Side-chain swaps in a minibinder against a bacterial DUF4304 protein

The starting design is an 80-residue helical minibinder set against a bacterial DUF4304 domain-containing protein. Structures and outcomes here are all computed, and no affinity has been measured.

Target: MQTNSMLELARETRKKIRGVFRERVDTIAGYDFVDEPNHQMFKLNFAAYNYSWVQFNYENDFFEIYVFFNSDEGLLLSKENSRYSEISDWDSYLKEIMTKIESHIPEKYLKAKGWR

Starting binder: EDELVILSPKANRELFDVHQEFRARFDEIFLSPPDPEELEALAASFRAEFREKFPGEDGILEILDSMIGNIEELARRLRQ

Predicted complex (target, then binder):
């Protein structure tokens, strides 16, 4: 077992997100790290399209992706009970997530930013 | 190499709250034909406010500076 494996996995996950979102995401932040034998967790957040607050939550091989609009209630964009280790093509998965996020952003904002 | 910013749980919650305020004020300005001068004033106001709220908290200040820079860039695009 590698030391600091959750930090390394968070960095790998950050690279996957950056590779798909590119300029649509600025700084990706990590928080809530736990790296214990029976509890492995990290969380990432970022502002997609400089507009939508997104959380990527990992815990014991499960992951969730939430987007937040105007309250503390998030919309779950990932499938329930998704396992990190079972995704074989993160690029395709995250492109679908990115499409869902974009569909909730006002068109005139996307045009003003140059993403339409 | 090390582009991931690490935040405490408290700093992360504060950043979330600030982002929600950004979006609410931003949406209000943007719902009418947006005035780049209003966006510039908003960015300046937040820049001054956040230096007072988060002195020496480099991680959160880096993220907030990026968010403010995005508002400034939008204002520049609208002036074109």
């Amino acid at each position: 077992m590698q030391t600091n494996s959750m930090l390394e996995l968070a960095r790998e996950t950050r690279k996957k997100i950056r590779g798909v979102f590119r300029e649509r995401v600025d700084t990706i932040a990590g928080y809530d790290f736990v790296d214990e034998p029976n509890h492995q967790m990290f969380k990432l957040n970022f502002a997609a399209y400089n507009y939508s607050w997104v959380q990527f939550n990992y815990e014991n091989d499960f992951f969730e992706i939430y987007v937040f609009f105007n309250s503390d209630e998030g919309l779950l964009l990932s499938k329930e009970n998704s396992r990190y280790s079972e995704i074989s093509d993160w690029d395709s998965y995250l492109k679908e997530i990115m499409t869902k996020i974009e569909s909730h952003i006002p068109e005139k904002y996307l045009k003003a930013k140059g993403w339409r | 190499e090390d582009e991931l910013v690490i935040l405490s749980p408290k700093a992360n919650r504060e950043l979330f709250d600030v982002h929600q305020e950004f979006r609410a004020r931003f949406d209000e300005i943007f719902l009418s034909p947006p005035d780049p001068e209003e966006l510039e004033a908003l960015a300046a106001s937040f820049r001054a406010e956040f230096r007072e709220k988060f002195p020496g908290e480099d991680g959160i200040l880096e993220i907030l500076d990026s968010m403010i820079g995005n508002i400034e860039e939008l204002a520049r695009r609208l002036r074109q």

The binder's N-terminal loop pairs backbone to backbone with the target's strand around Gly30. Its first helix crosses the target's Trp53, Phe68 and Tyr51 to reach Tyr109, and its third helix meets the target's Asp26 and Lys113. Every swap is in the binder, and each design is built on the running best and compared with it.

The first design swaps Asn12 to Gln, His19 to Arg and Ile63 to Leu. Asn12 hydrogen-bonds to the target's Asn45, His19 lies against its Trp53, and Ile63 against its Thr27. With these in place, the target is predicted to be engaged far less well. Gln12 loses the hydrogen bond, while Arg19 and Leu63 both touch the target's Trp53, which the binder's Leu15 and Phe16 leave. Crowding around that ring may be responsible.

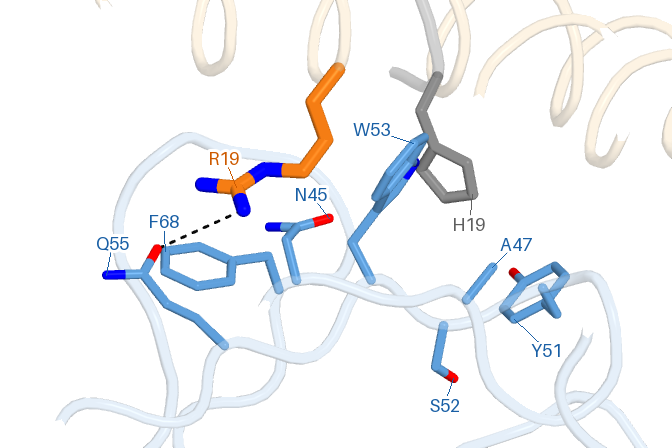
His19 to Arg near the target's Tyr51, Trp53 and Gln55, with the old side chain gray, the new one orange and target residues blue. In every panel, a dashed line is a polar contact in that particular model; only those that persist from model to model count as bonds in the text.

The binder is next changed by Arg13 to Trp and Ser66 to Ile, which replace a salt bridge to the target's Asp72 and a hydrogen bond to its Asp26. What follows for predicted binding is severe impairment. Trp13 finds no lasting partner, and Ile66 only rests against the aspartate. Two acidic groups lose polar partners, and either loss could matter.

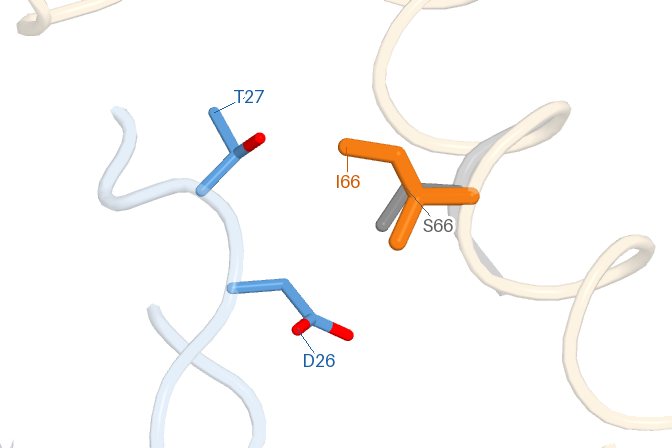
Ser66 to Ile beside the target's Asp26 and Thr27.

Here Pro9 to Arg is examined, where the proline grazes the target's Asp32. Predicted binding is essentially unaffected. Arg9 forms a salt bridge with that aspartate, but competition from water may leave such a pair worth little.

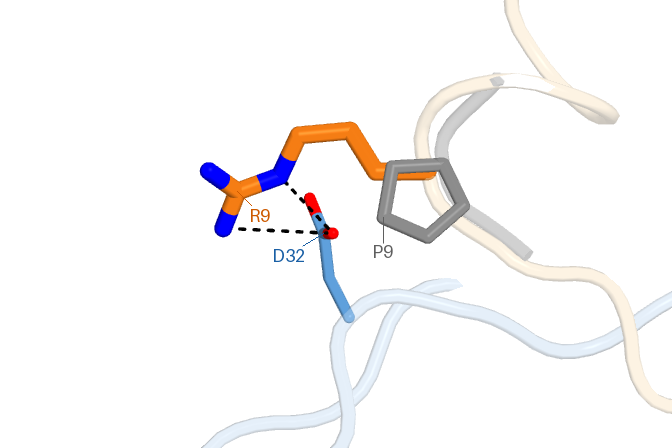
Pro9 to Arg beside the target's Asp32.

Another design pairs Pro9 to Arg with Arg47 to Glu, at a second-helix position with no regular target contact. On this prediction, the pair would make binding stronger, and it becomes the running best. Arg9 only brushes the target's Asp32, and Glu47 stays off the interface. Since Arg9 alone changes little, Glu47 probably makes the difference, though the contacts do not show how.

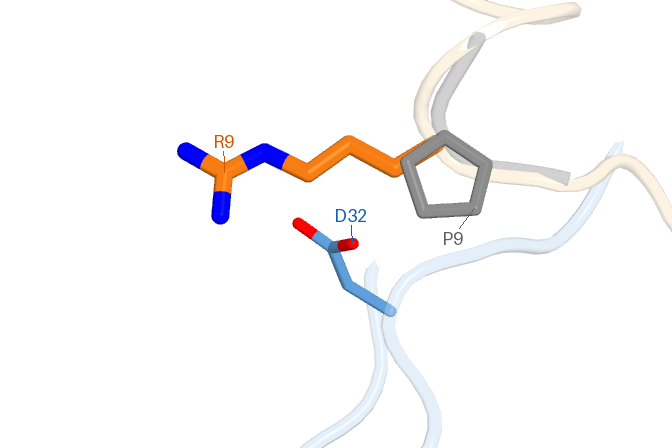
Pro9 to Arg, made alongside Arg47 to Glu, with the target's Asp32.

Leu7 to Arg comes with Ser32 to Leu. Leu7 covers the target's Ala29 and pairs with its Gly30, while Ser32's backbone bonds to its Lys108. With both swaps, modelled engagement is much poorer. Arg7 keeps the leucine's contacts, but Leu32 loses the bond. A charge may sit badly against the small, nonpolar alanine, although neither swap is isolated.

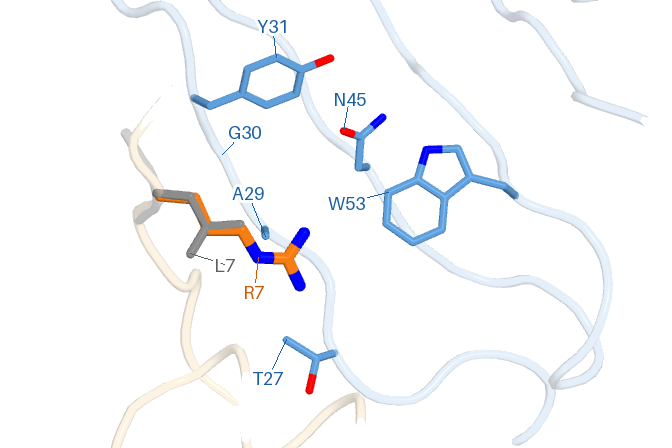
Leu7 to Arg near the target's Ala29, Gly30 and Tyr31.

The next change is Leu31 to Val, at a residue that skims the target's Lys108. No net effect on binding is predicted. Valine is just as peripheral, and the binder's Ser32 loses its bond to that lysine, suggesting the bond is dispensable.

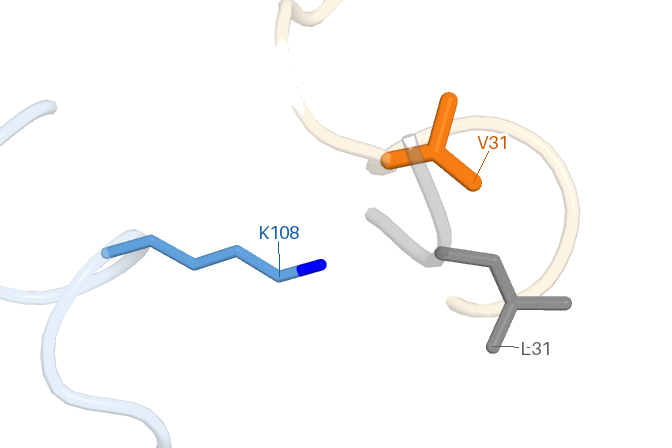
Leu31 to Val beside the target's Lys108.

Pro55 to Tyr alters a binder loop lying away from the target. Computed binding is enhanced, and the swap is carried forward. Tyr55 also stays clear, while the binder's Asn70 gains contact with the target's Lys113. The effect is presumably indirect, perhaps through the placement of the third helix.

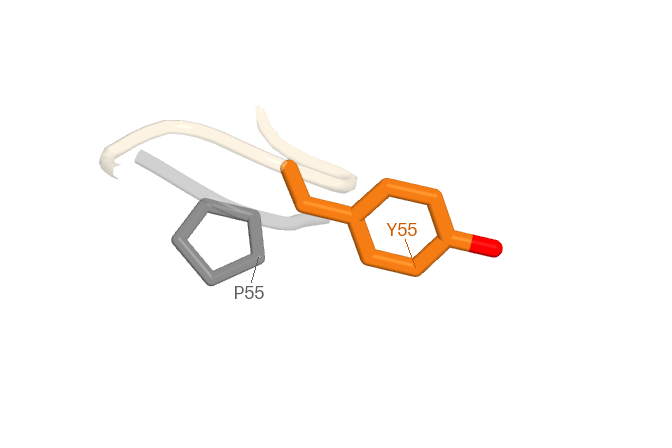
Pro55 to Tyr, with no target residue near enough to draw.

The following design makes Leu4 to Phe and Phe16 to Met. Leu4 nestles among the target's Ala10, Arg14, Ile28 and Leu44, and Phe16 meets its Trp53, Phe68 and Asp72. Together the swaps would weaken predicted binding. Phe4 reaches the target's Leu7 and Phe33, but the binder's Val5 loses its backbone bond to the target's Ile28. Met16 leaves the target's Asp72, as does the binder's Arg13. Flexible methionine may fit the aromatic patch less well than a ring.

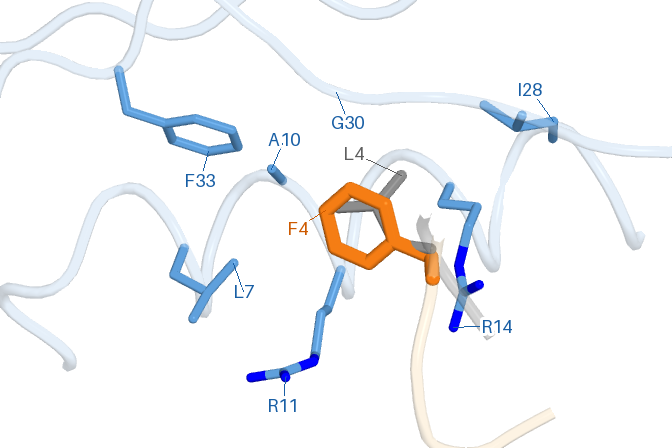
Leu4 to Phe among the target's Leu7, Ala10, Arg14 and Phe33.

Val5 to Thr, Asn12 to Gln and Gln20 to Leu arrive together. Val5 lies along the target's Thr27 and Ala29, Asn12 bonds to its Asn45, and Gln20 to the backbone of its Ser71. With these in place, the model engages the target less well. Gln12 keeps its bond, Leu20 trades one for packing, and Thr5 loses the target's Thr27 and the backbone bond to its Ile28. Looser strand pairing is one possible cause.

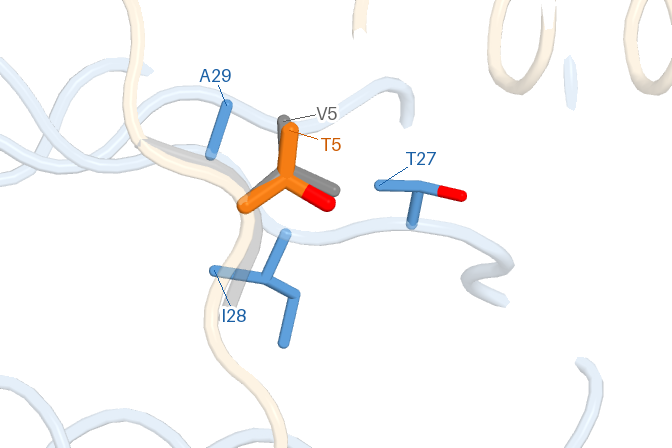
Val5 to Thr beside the target's Thr27, Ile28 and Ala29.

The binder is then changed by Leu4 to Phe, His19 to Phe and Pro33 to Thr. Leu4 occupies the pocket by the target's Leu44, His19 touches its Trp53 and bonds to its Tyr51 backbone, and Pro33 grazes its Lys108. Enhancement is predicted, making this the running best. Phe4 again reaches the target's Leu7 and Phe33, Phe19 spreads over its Ala47, Tyr51, Ser52 and Trp53, and Thr33 sits clear. Broader nonpolar packing plausibly outweighs the lost polar contacts, including the salt bridge from the binder's Arg13, but no single swap can be credited.

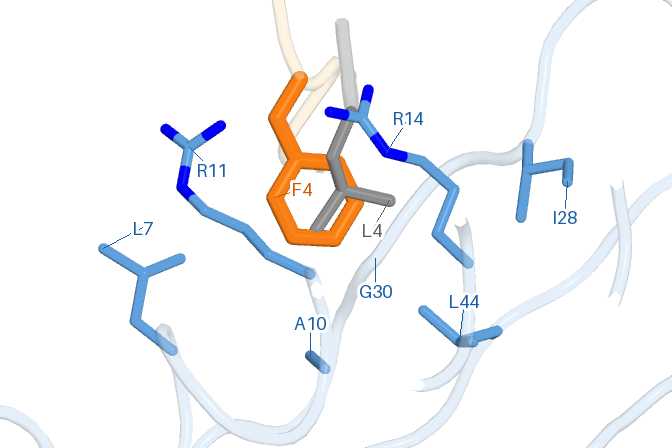
Leu4 to Phe among the target's Ala10, Arg11, Arg14 and Leu44.

Here Val5 to Thr is examined with Phe30 to Leu. Val5 touches the target's Thr27 and Ala29, and Phe30 its Lys108, Tyr109 and Ala112. Predicted binding is diminished. Thr5 again leaves the target's Thr27, and Leu30 packs only against its Tyr109. Both sites lose nonpolar contact, so either may contribute.

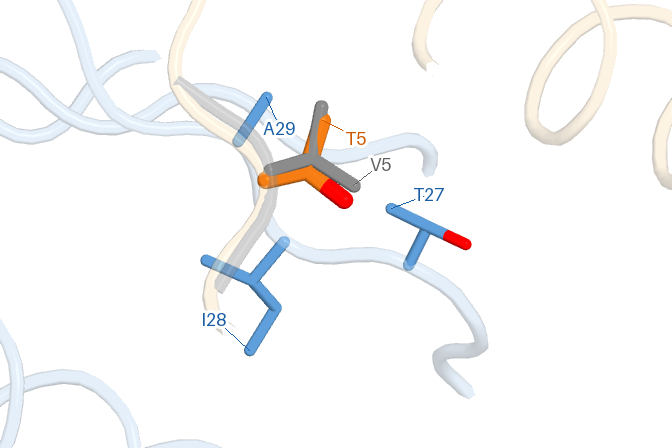
Val5 to Thr, made alongside Phe30 to Leu, near the target's Thr27 and Ala29.

Leu15 to Phe enlarges a residue resting on the target's Trp53. On this prediction, the swap would make binding weaker. Phe15 touches the same tryptophan and gains nothing, so its rigid ring may simply fit less comfortably.

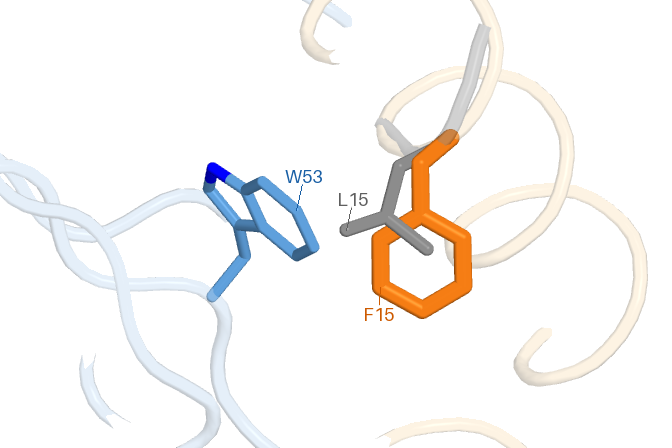
Leu15 to Phe against the target's Trp53.

Asp2 to Ser removes a charge lying loosely near the target's Arg14 and Arg18. The target is predicted to be engaged about as well as before. Ser2 grazes only the first arginine, and the binder's Glu3 loses its backbone bond there. This tip probably contributes little.

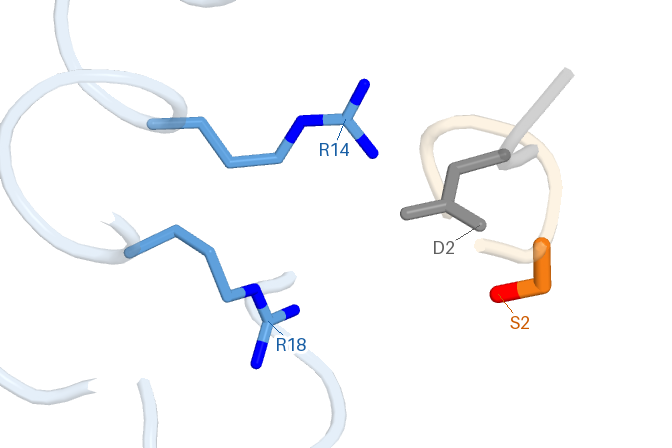
Asp2 to Ser near the target's Arg14 and Arg18.

Another design combines Ile6 to Val with Leu15 to Phe, at residues touching the target's Phe33 and Trp53 respectively. What follows in the model is a large impairment. Both keep their partners, but the result is poorer than with Phe15 alone, suggesting that the shorter Val6 adds a cost, perhaps by covering the target's Phe33 less fully.

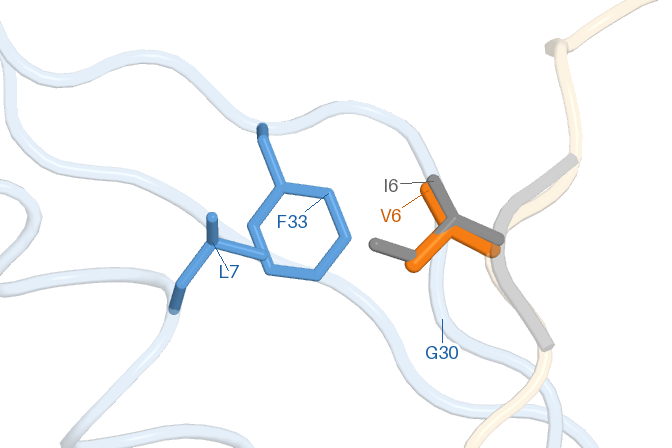
Ile6 to Val near the target's Leu7, Gly30 and Phe33.

Leu74 to Tyr is examined where the leucine sits against the target's Tyr109, Ala112 and Lys113. Computed binding is reduced. Tyr74 gains a hydrogen bond to the target's Tyr109 but leaves its Ala112. The ring may be too bulky for this spot.

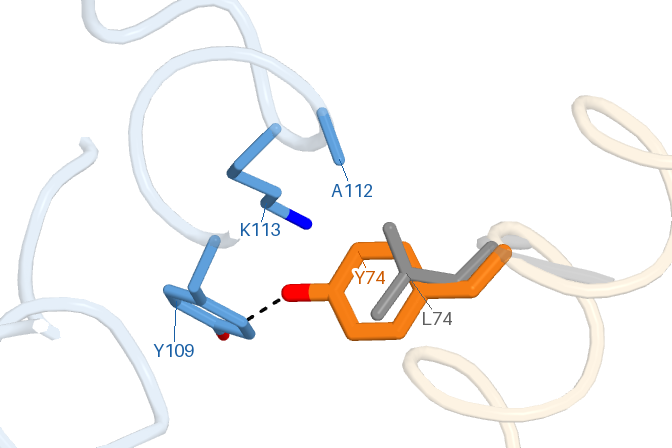
Leu74 to Tyr beside the target's Tyr109, Ala112 and Lys113.

Asn12 to Gln is paired with Leu74 to Val. Asn12 touches the target's Tyr31 and bonds to its Asn45, while Leu74 spans its Tyr109, Ala112 and Lys113. On this prediction, binding would be about the same. Gln12 keeps only the target's Tyr31, and Val74 only its Lys113, against which the binder's Arg77 now packs. Shrinking position 74 seems better tolerated than enlarging it, though the paired swap leaves some doubt.

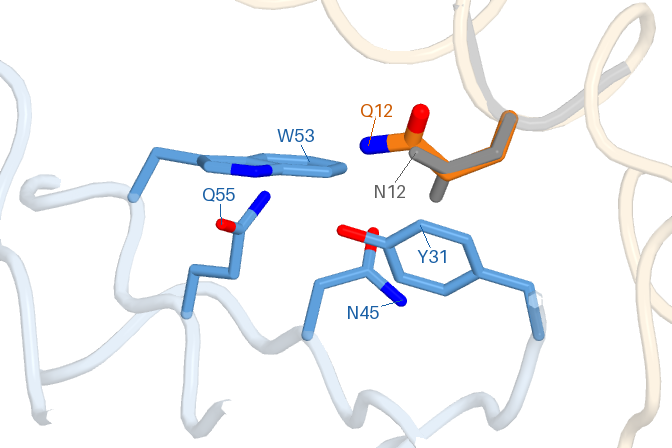
Asn12 to Gln near the target's Tyr31, Asn45 and Trp53.

The best design overall carries Leu4 to Phe, Pro9 to Arg, His19 to Phe, Pro33 to Thr, Arg47 to Glu and Pro55 to Tyr. Its interface is confidently modelled, and it is predicted to bind far better than the start.

Final binder: EDEFVILSRKANRELFDVFQEFRARFDEIFLSTPDPEELEALAASFEAEFREKFYGEDGILEILDSMIGNIEELARRLRQ

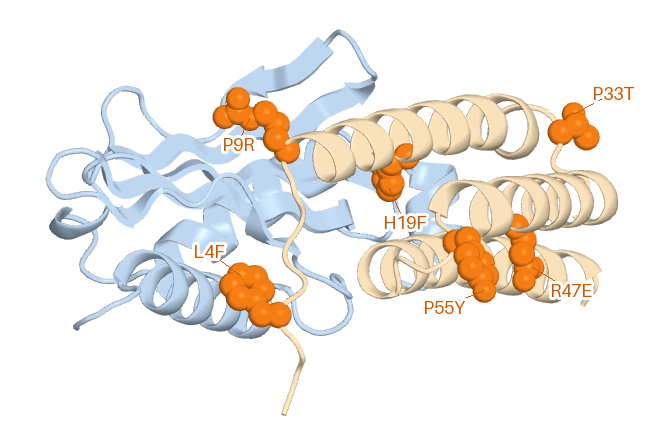
The whole final complex, with the target pale blue, the binder pale orange and the changed side chains as orange spheres.

The predictions favor a binder that pairs with the target's Gly30 strand through nonpolar residues: Val5, Ile6 and Leu7, with Phe4 in the adjoining pocket. Around the target's Trp53 they favor the binder's Leu15, Phe16 and Phe19, and by the target's Tyr109 they favor Phe30 and a modest aliphatic side chain at binder position 74. The best design keeps polar Asp27 and Ser66 facing the target's Tyr51 and Asp26, and benefits from Glu47 and Tyr55 outside the interface. Many of these preferences rest on combined swaps. The clearest things to avoid are aromatic rings at binder positions 15 and 74, with more tentative cautions against Thr5, Val6, Arg7 and Arg19. Extra salt bridges at the rim appear to add little to predicted binding.